# Nanobody variants against an Enterobacter DUF1311 domain-containing protein

The target was a DUF1311 domain-containing protein from Enterobacter.

Target sequence: MKVIYQKIYTIIESRNVPDVAKNFELAQKSWLVSRENWCDVQGFMIGSPMYSVFRMDMNISRVDDLNDLLDQIQN

Starting nanobody, numbered sequentially along the chain: EVQLVESGGGLVQPGGSLRLSCAASGFTFSDYTMAWFRQAPGKEREFVAESFDEVRTHYGASVVGRFTMSRDDSKNTVYLQMNSLRAEDTAVYYCAAADVWDSNFDDGYWGQGTLVTVSS

Predicted complex (target, then binder):
Amino acid sequence: MKVIYQKIYTIIESRNVPDVAKNFELAQKSWLVSRENWCDVQGFMIGSPMYSVFRMDMNISRVDDLNDLLDQIQN
Amino acid sequence: EVQLVESGGGLVQPGGSLRLSCAASGFTFSDYTMAWFRQAPGKEREFVAESFDEVRTHYGASVVGRFTMSRDDSKNTVYLQMNSLRAEDTAVYYCAAADVWDSNFDDGYWGQGTLVTVSS
Repeated sequence: MKVIYQKIYTIIESRNVPDVAKNFELAQKSWLVSRENWCDVQGFMIGSPMYSVFRMDMNISRVDDLNDLLDQIQN
Repeated sequence: EVQLVESGGGLVQPGGSLRLSCAASGFTFSDYTMAWFRQAPGKEREFVAESFDEVRTHYGASVVGRFTMSRDDSKNTVYLQMNSLRAEDTAVYYCAAADVWDSNFDDGYWGQGTLVTVSS
């Protein structure tokens, strides 16, 4: 996740769009907090604290989204 | 160099309390999810508690309601307050750190552990 994020951030910076770079950083920071809160809700509702499994599922989905964005902006 | 140093382990009677500490150095503390794990003899390592930040804490089912984890980012330290201790809480307790990006402790840093013995 972090490596893909850094590649995207570098491309955004190279295009001299500092507001977009700031929003990308804030979006990722907010997503990390949302991941933890959602894992807490899922653990409560299912009645079993499978936080590492819930987290892994969310991480995989986010990596896919970040890769899709990277593919679209590299070309 | 990364260091995680646990302290506060010892011998305690059933129903007693004990407080563990873990002092961290060598990384930016706020970039890491901190956790406690334990391993009893002949058993697999068990998740005890984790702290993503000073607010967000998760607990293992076997300790919820009895143990309280906290972290002080200003002191690079995590704590585990263990109340209503039982014989089954006897284990080596490990402090661990994983990058908040994945919070995967298999790739993280680990302390050497502190022994907690709950016995009459």

All structures and binding effects described here were computed rather than measured, and they may be mistaken.

## Round 1: D99Q

The CDR3 change D99Q was computed to be about neutral, so the starting design remained the incumbent. D99 had formed a salt bridge with target K2, whereas the uncharged glutamine only grazed that lysine. The charge pair therefore seemed to contribute little.

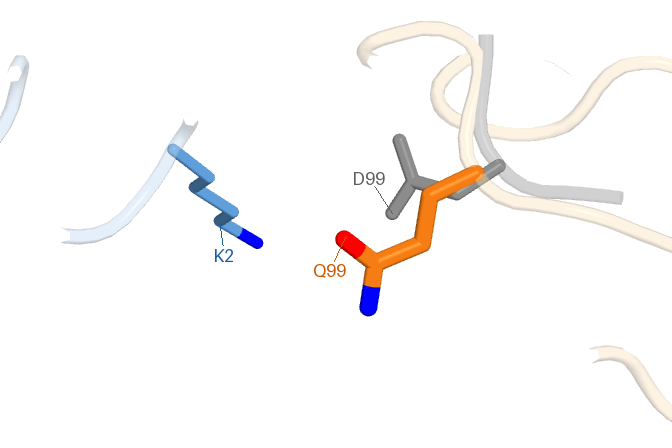
D99Q is shown with target K2, with the old side chain in gray, the new one in orange and target residues in blue. Here and below, any dashes link polar atoms that lie close in one sampled model; the text goes by what most predictions agree on, which may be fewer bonds.

## Round 2: W101D

W101D, also in CDR3, was neither favored nor disfavored by the calculation and was not kept. The tryptophan had rested against target M1, K2, Y5 and Q28. Aspartate retained only the K2 contact and a backbone hydrogen bond to target R35, which suggested that the large ring was dispensable.

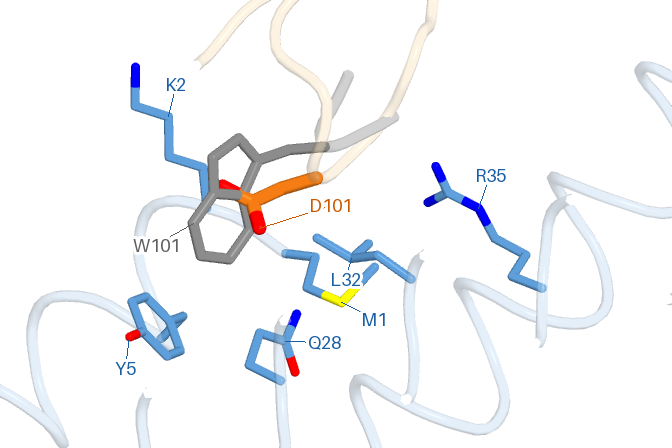
W101D is shown with target M1, K2, Y5, Q28 and R35.

## Round 3: S103D

The calculation strongly disfavored S103D in CDR3. The serine had hydrogen-bonded to target R35 and lain against target R55, but the aspartate variant could not be placed reliably. Although an acid might seem suited to two arginines, the site may have lacked room for a carboxylate.

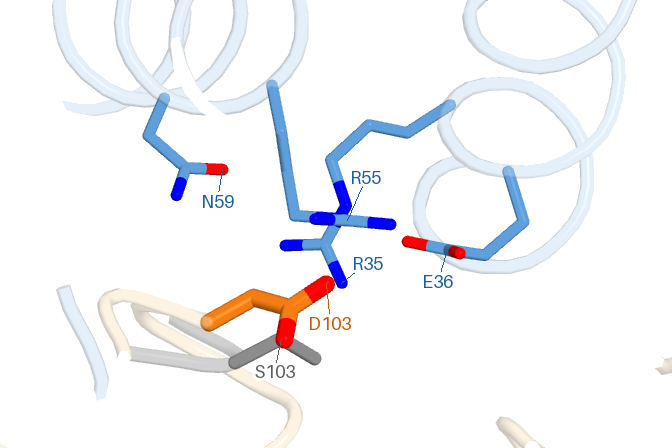
S103D is shown with target R35, E36, R55 and N59.

## Round 4: E50Q + D102Q + S103Y

Combining E50Q in CDR2 with D102Q + S103Y in CDR3 was expected to give a much weaker binder. No dependable binding mode emerged. The changes removed the charge that paired E50 with target R55, altered a residue with a backbone hydrogen bond to target N59, and put a bulky ring in place of the serine beside target R35. Their individual effects could not be separated.

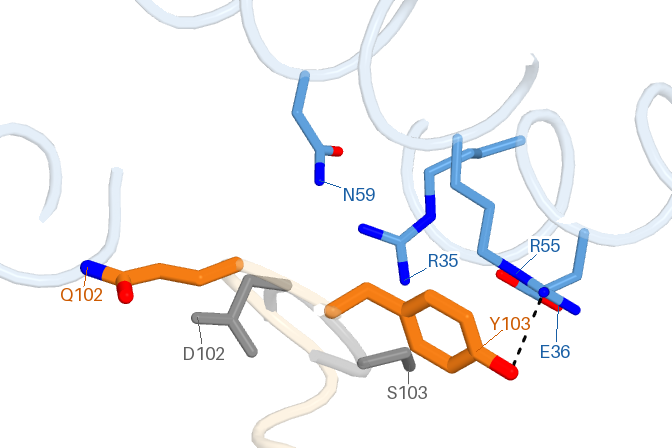
S103Y and D102Q are shown with target R35, E36, R55 and N59.

## Round 5: F52E

F52E in CDR2 was computed to be unfavorable. The phenylalanine had covered target L32 and E36. Glutamate still touched E36 but lost L32, and binder R56 lost its contact with target V33. Replacing a nonpolar surface with a negative charge next to another acid probably explained the penalty.

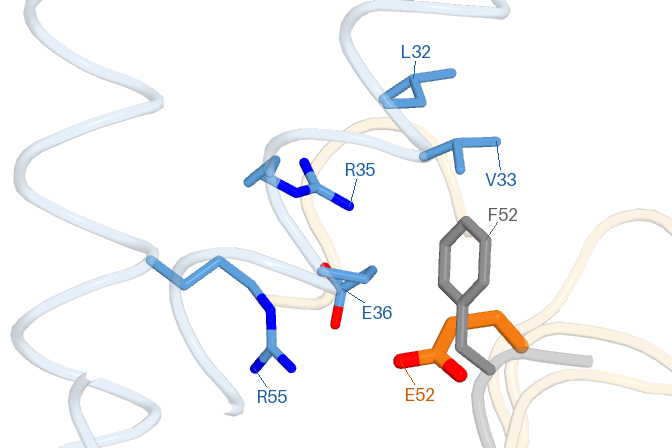
F52E is shown with target L32, V33 and E36.

## Round 6: H58D

The CDR2 variant H58D was expected to be a far weaker binder. Histidine had sat against target D40 and Y51, and with aspartate the modelled complex became uncertain. Repulsion from target D40 and nearby E36 was a plausible cause, along with the loss of a ring that could lie against the tyrosine.

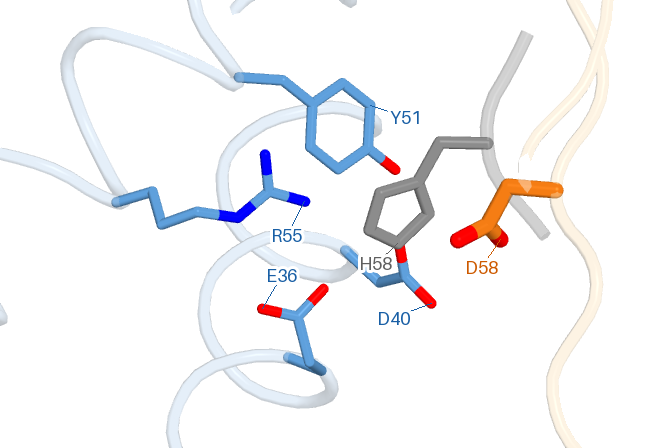
H58D is shown with target E36, D40, Y51 and R55.

## Round 7: E50W

E50W was disfavored by the calculation. This CDR2 glutamate had made a salt bridge with target R55, despite lying near the like-charged target E36. Tryptophan would remove that repulsion, but it would also break the bridge and add considerable bulk. The variant had no well-defined position on the target, so either cost could have mattered.

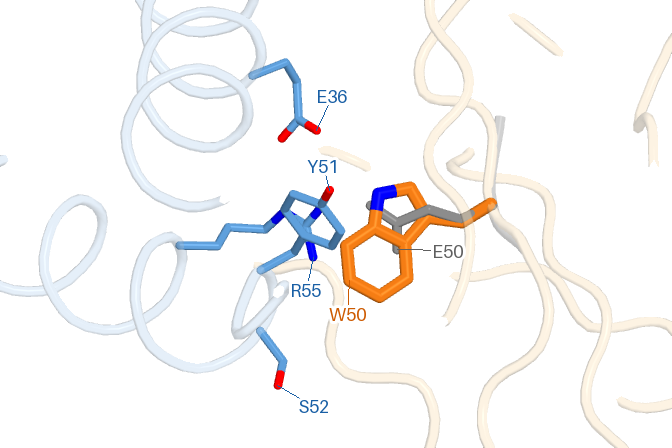
E50W is shown laid onto the earlier design's pose, with target E36, Y51, S52 and R55.

## Round 8: W101I

The CDR3 change W101I was computed to be unfavorable. The tryptophan's contacts with target M1, K2, Y5 and Q28 gave way to an uncertain arrangement. Since aspartate had been tolerated, smaller size alone was an unlikely explanation. Isoleucine branches at its β-carbon and may have strained the backbone near the hydrogen bond to target R35.

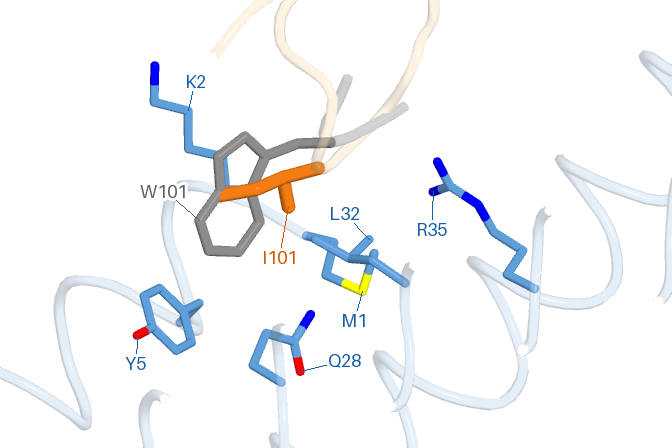
W101I is shown with target M1, K2, Y5, Q28 and R35.

## Round 9: F52L

A weaker binder was expected from F52L in CDR2. Leucine preserved the nonpolar character of the residue facing target L32 and E36, yet the variant could not be docked with confidence. Together with F52E, this suggested that the flat shape of phenylalanine mattered as well as its hydrophobicity.

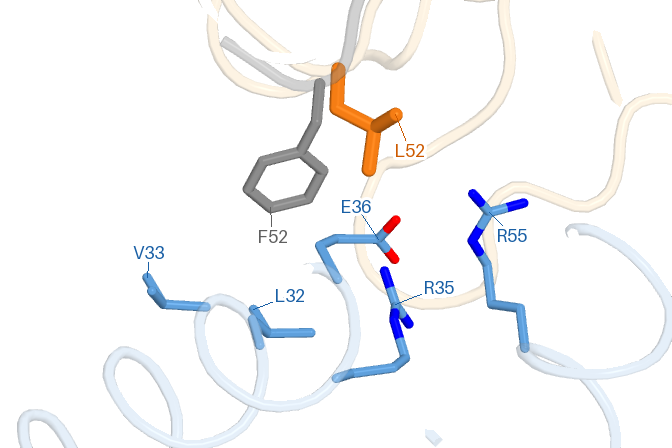
F52L is shown with target L32, V33 and E36.

## Round 10: S103E

The calculation disfavored S103E, though less severely than S103D. In place of the serine's hydrogen bond, the CDR3 glutamate formed salt bridges with both target R35 and R55, but it also came close to target E36. That repulsion, or the difficulty of fitting a larger charged group, apparently outweighed the new bridges.

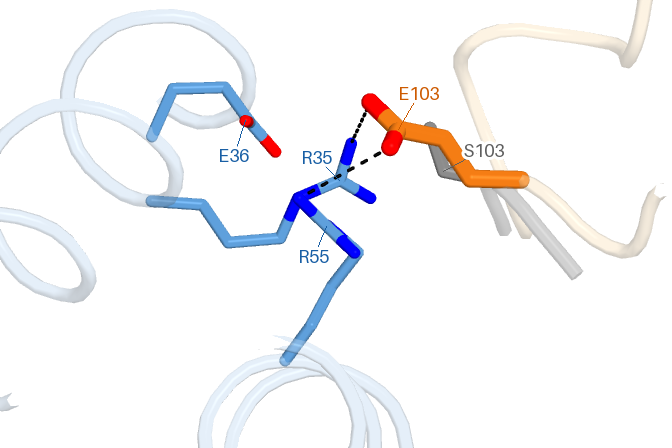
S103E is shown with target R35, E36 and R55.

## Round 11: S103A

S103A in CDR3 was favored by the calculation and became the incumbent. Alanine gave up the hydrogen bond to target R35, stayed against target R55 and gained a backbone hydrogen bond to it. Elsewhere, binder F52 lost contact with target L32, and binder H58 with target D40. A small, uncharged side chain seemed to fit best here, perhaps by letting the loop settle against R55.

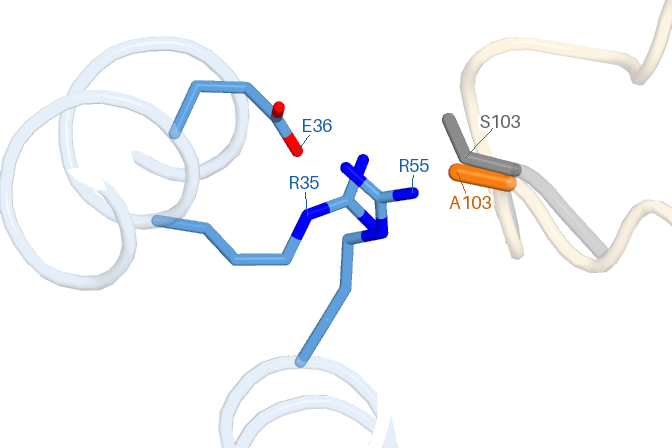
S103A is shown with target R35, E36 and R55.

## Round 12: F52L + R56Y + D102Y

F52L + R56Y in CDR2, with D102Y in CDR3, was computed to be unfavorable relative to the new incumbent. Leucine extended the contact at position 52 from target E36 to L32 and V33. Y56 kept the arginine's contact with target V33 and hydrogen bond to N37, and also reached E36. Y102 retained the backbone bond to target N59 and added a hydrogen bond to the backbone of target M1.

Binder D31 and H58 gained polar bonds to target K2 and D40, respectively. However, H58 left target Y51, and both the E50 salt bridge and the A103 backbone bond to target R55 disappeared. These losses may have outweighed the gains, although no single change could be blamed.

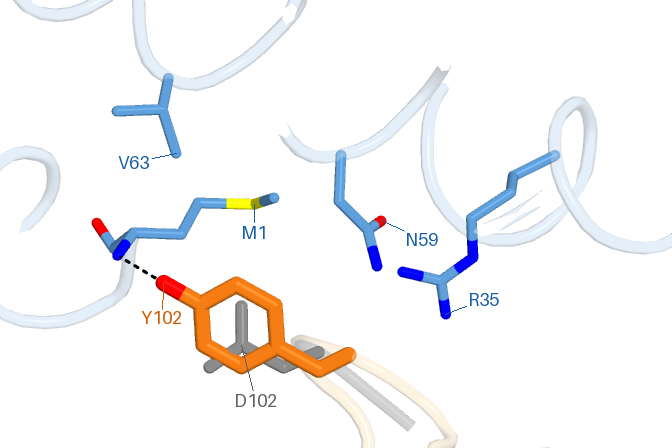
D102Y is shown with target M1, R35, N59 and V63.

## Round 13: H58R + W101M + A103G

The calculation was essentially indifferent to H58R in CDR2 combined with W101M + A103G in CDR3, and the incumbent stood. Arginine kept the histidine's contact with target Y51 and added salt bridges to target E36 and D40, but it approached the positive target R55. Methionine touched target K2 and Y5 without reaching M1 or Q28. Glycine kept the backbone bond to R55 but lacked alanine's methyl group to rest against it. Gains and losses may have cancelled.

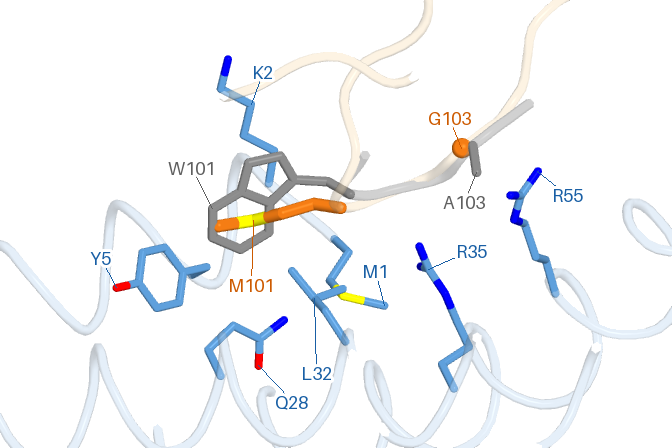
W101M and A103G are shown with target M1, K2, Y5, Q28, R35 and R55.

## Round 14: W101M

On its own, W101M was expected to give a stronger binder, and it was carried forward. Methionine gave up target Q28 but preserved the contacts with M1, K2 and Y5 and the backbone bond to R35. Nearby in CDR3, D99 moved against target K2 and D102 engaged target M1, while A103 lost its backbone bond to target R55.

A flexible, unbranched side chain may have followed this surface better than tryptophan or isoleucine, while covering more of it than aspartate. The result also implied that H58R + A103G had together offset this benefit in round 13.

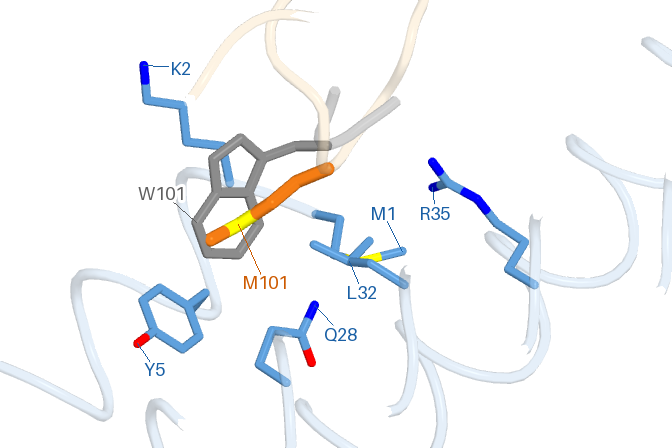
W101M is shown with target M1, K2, Y5, Q28 and R35.

## Round 15: V100L

The neighboring CDR3 change V100L was disfavored by the calculation. Both valine and leucine made a backbone hydrogen bond to target R35, and binder M101 even gained a contact with target L32. The contacts did not explain the outcome.

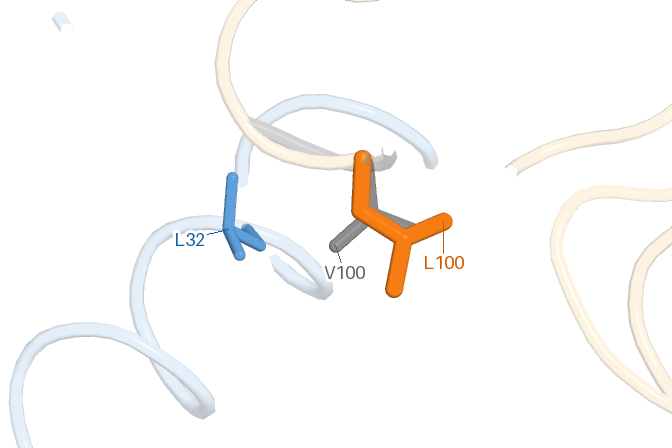
V100L is shown with target L32.

## Round 16: E50D + H58K + N104G

E50D + H58K in CDR2, with N104G in CDR3, was computed to be favorable and replaced the incumbent. The shorter D50 kept the salt bridge to target R55 and remained near target E36. Where histidine had touched only target Y51, lysine also formed salt bridges with E36 and D40 and a hydrogen bond to the E36 backbone, despite lying close to R55. G104 brushed target S52, whereas asparagine had made no consistent contact.

Framework residues F47 and A61 regained target Y51 and P49, and binder D99 again formed a salt bridge with target K2. Binder D102 lost its bonds to target M1 and N59. Lysine's match to the acidic patch was an appealing explanation, but none of the changes was tested alone.

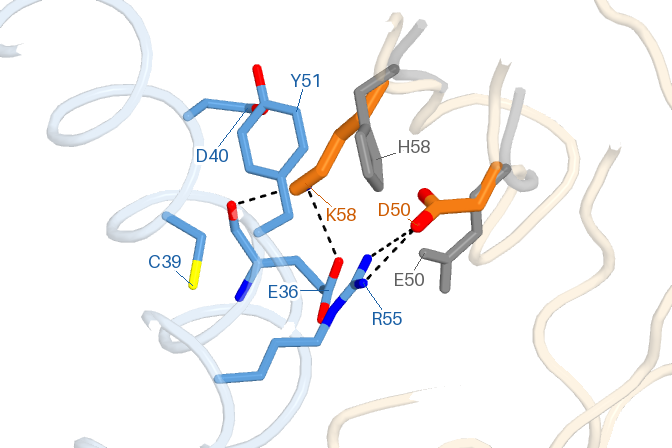
H58K and E50D are shown with target E36, D40, Y51 and R55.

## Round 17: D50G + F52Y + D102S

The calculation heavily disfavored D50G + F52Y in CDR2 together with D102S in CDR3, and it produced no trustworthy complex. Glycine removed the acid paired with target R55, and tyrosine added a hydroxyl to the ring facing target L32 and E36. D102 had been only marginally in contact with target R35, R55 and N59, so the CDR2 changes were likelier causes, though this remained untested.

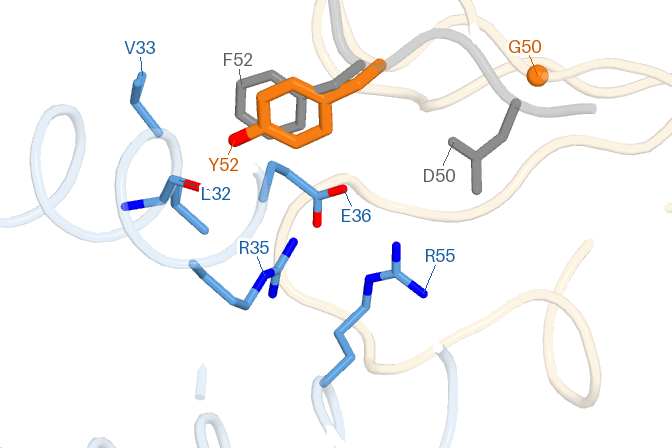
F52Y and D50G are shown with target L32, E36 and R55.

## Round 18: G104D

The G104D variant was expected to be a weaker binder. Aspartate lost glycine's faint contact with target S52 and found no stable partner. Elsewhere in CDR3, D102 recovered its bonds to target M1 and N59, but A103 pulled away from target R55 and M56. Glycine's backbone freedom may have helped to seat the adjacent alanine.

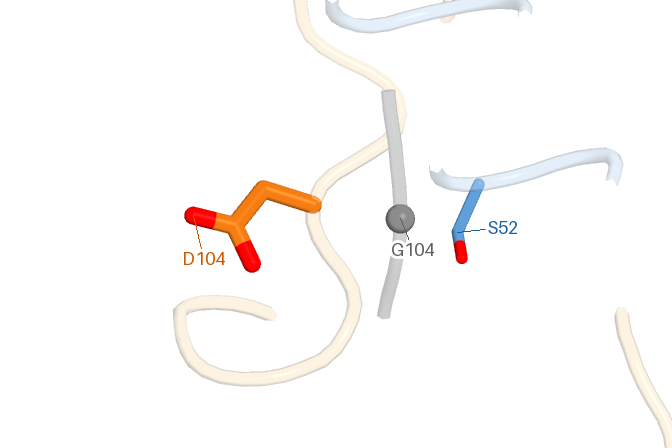
G104D is shown with target S52.

## Round 19: K58I + D99Y + M101V

K58I in CDR2 with D99Y + M101V in CDR3 was computed to be highly unfavorable, and its placement on the target was unresolved. The changes removed the charges that paired with target E36, D40 and K2, and shortened the side chain lying against target K2, Y5 and L32. Valine is β-branched, like the isoleucine disfavored at position 101, but its share of the penalty was unknown.

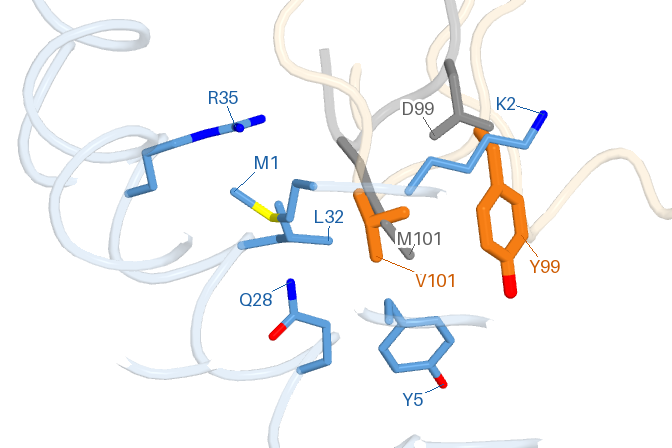
M101V and D99Y are shown with target M1, K2, Y5, L32 and R35.

## Final design and target preferences

The best design was the incumbent from round 16, carrying E50D + H58K + W101M + S103A + N104G. It was expected to be a much stronger binder than the starting nanobody, and its interface was modelled with confidence.

Final sequence: EVQLVESGGGLVQPGGSLRLSCAASGFTFSDYTMAWFRQAPGKEREFVADSFDEVRTKYGASVVGRFTMSRDDSKNTVYLQMNSLRAEDTAVYYCAAADVMDAGFDDGYWGQGTLVTVSS

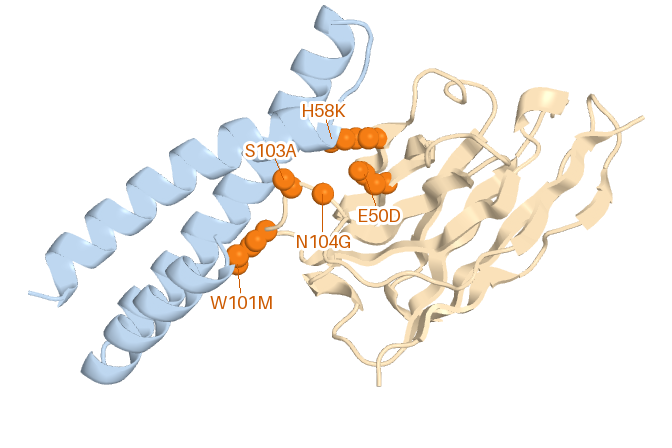
The final complex is shown with the target in pale blue, the binder in pale orange and the side chains that differ from the start as orange spheres.

In CDR2, the predictions favored an acid at position 50 opposite target R55 and phenylalanine at 52 against target L32 and E36. At 58, lysine complemented target E36 and D40 while lying against Y51, although its support came from a combined change. Binder R56 held target V33 and N37, and framework F47 and A61 met target Y51 and P49.

In CDR3, the predictions favored valine over leucine at 100 and flexible methionine at 101 against target K2, Y5 and L32, with both positions making backbone bonds to target R35. They preferred a small alanine at 103 against target R55 and M56, followed by glycine rather than aspartate at 104. The salt bridge from binder D99 to target K2 appeared dispensable when tested in the starting design.

The calculations argued against acids at binder positions 52, 58 and 103, tryptophan at 50, leucine at 52 and probably β-branching at 101. Additional salt bridges or broader contact did not reliably improve predicted binding, and a charge had to suit all its neighbors on a surface where target R35, E36, D40 and R55 lay close together.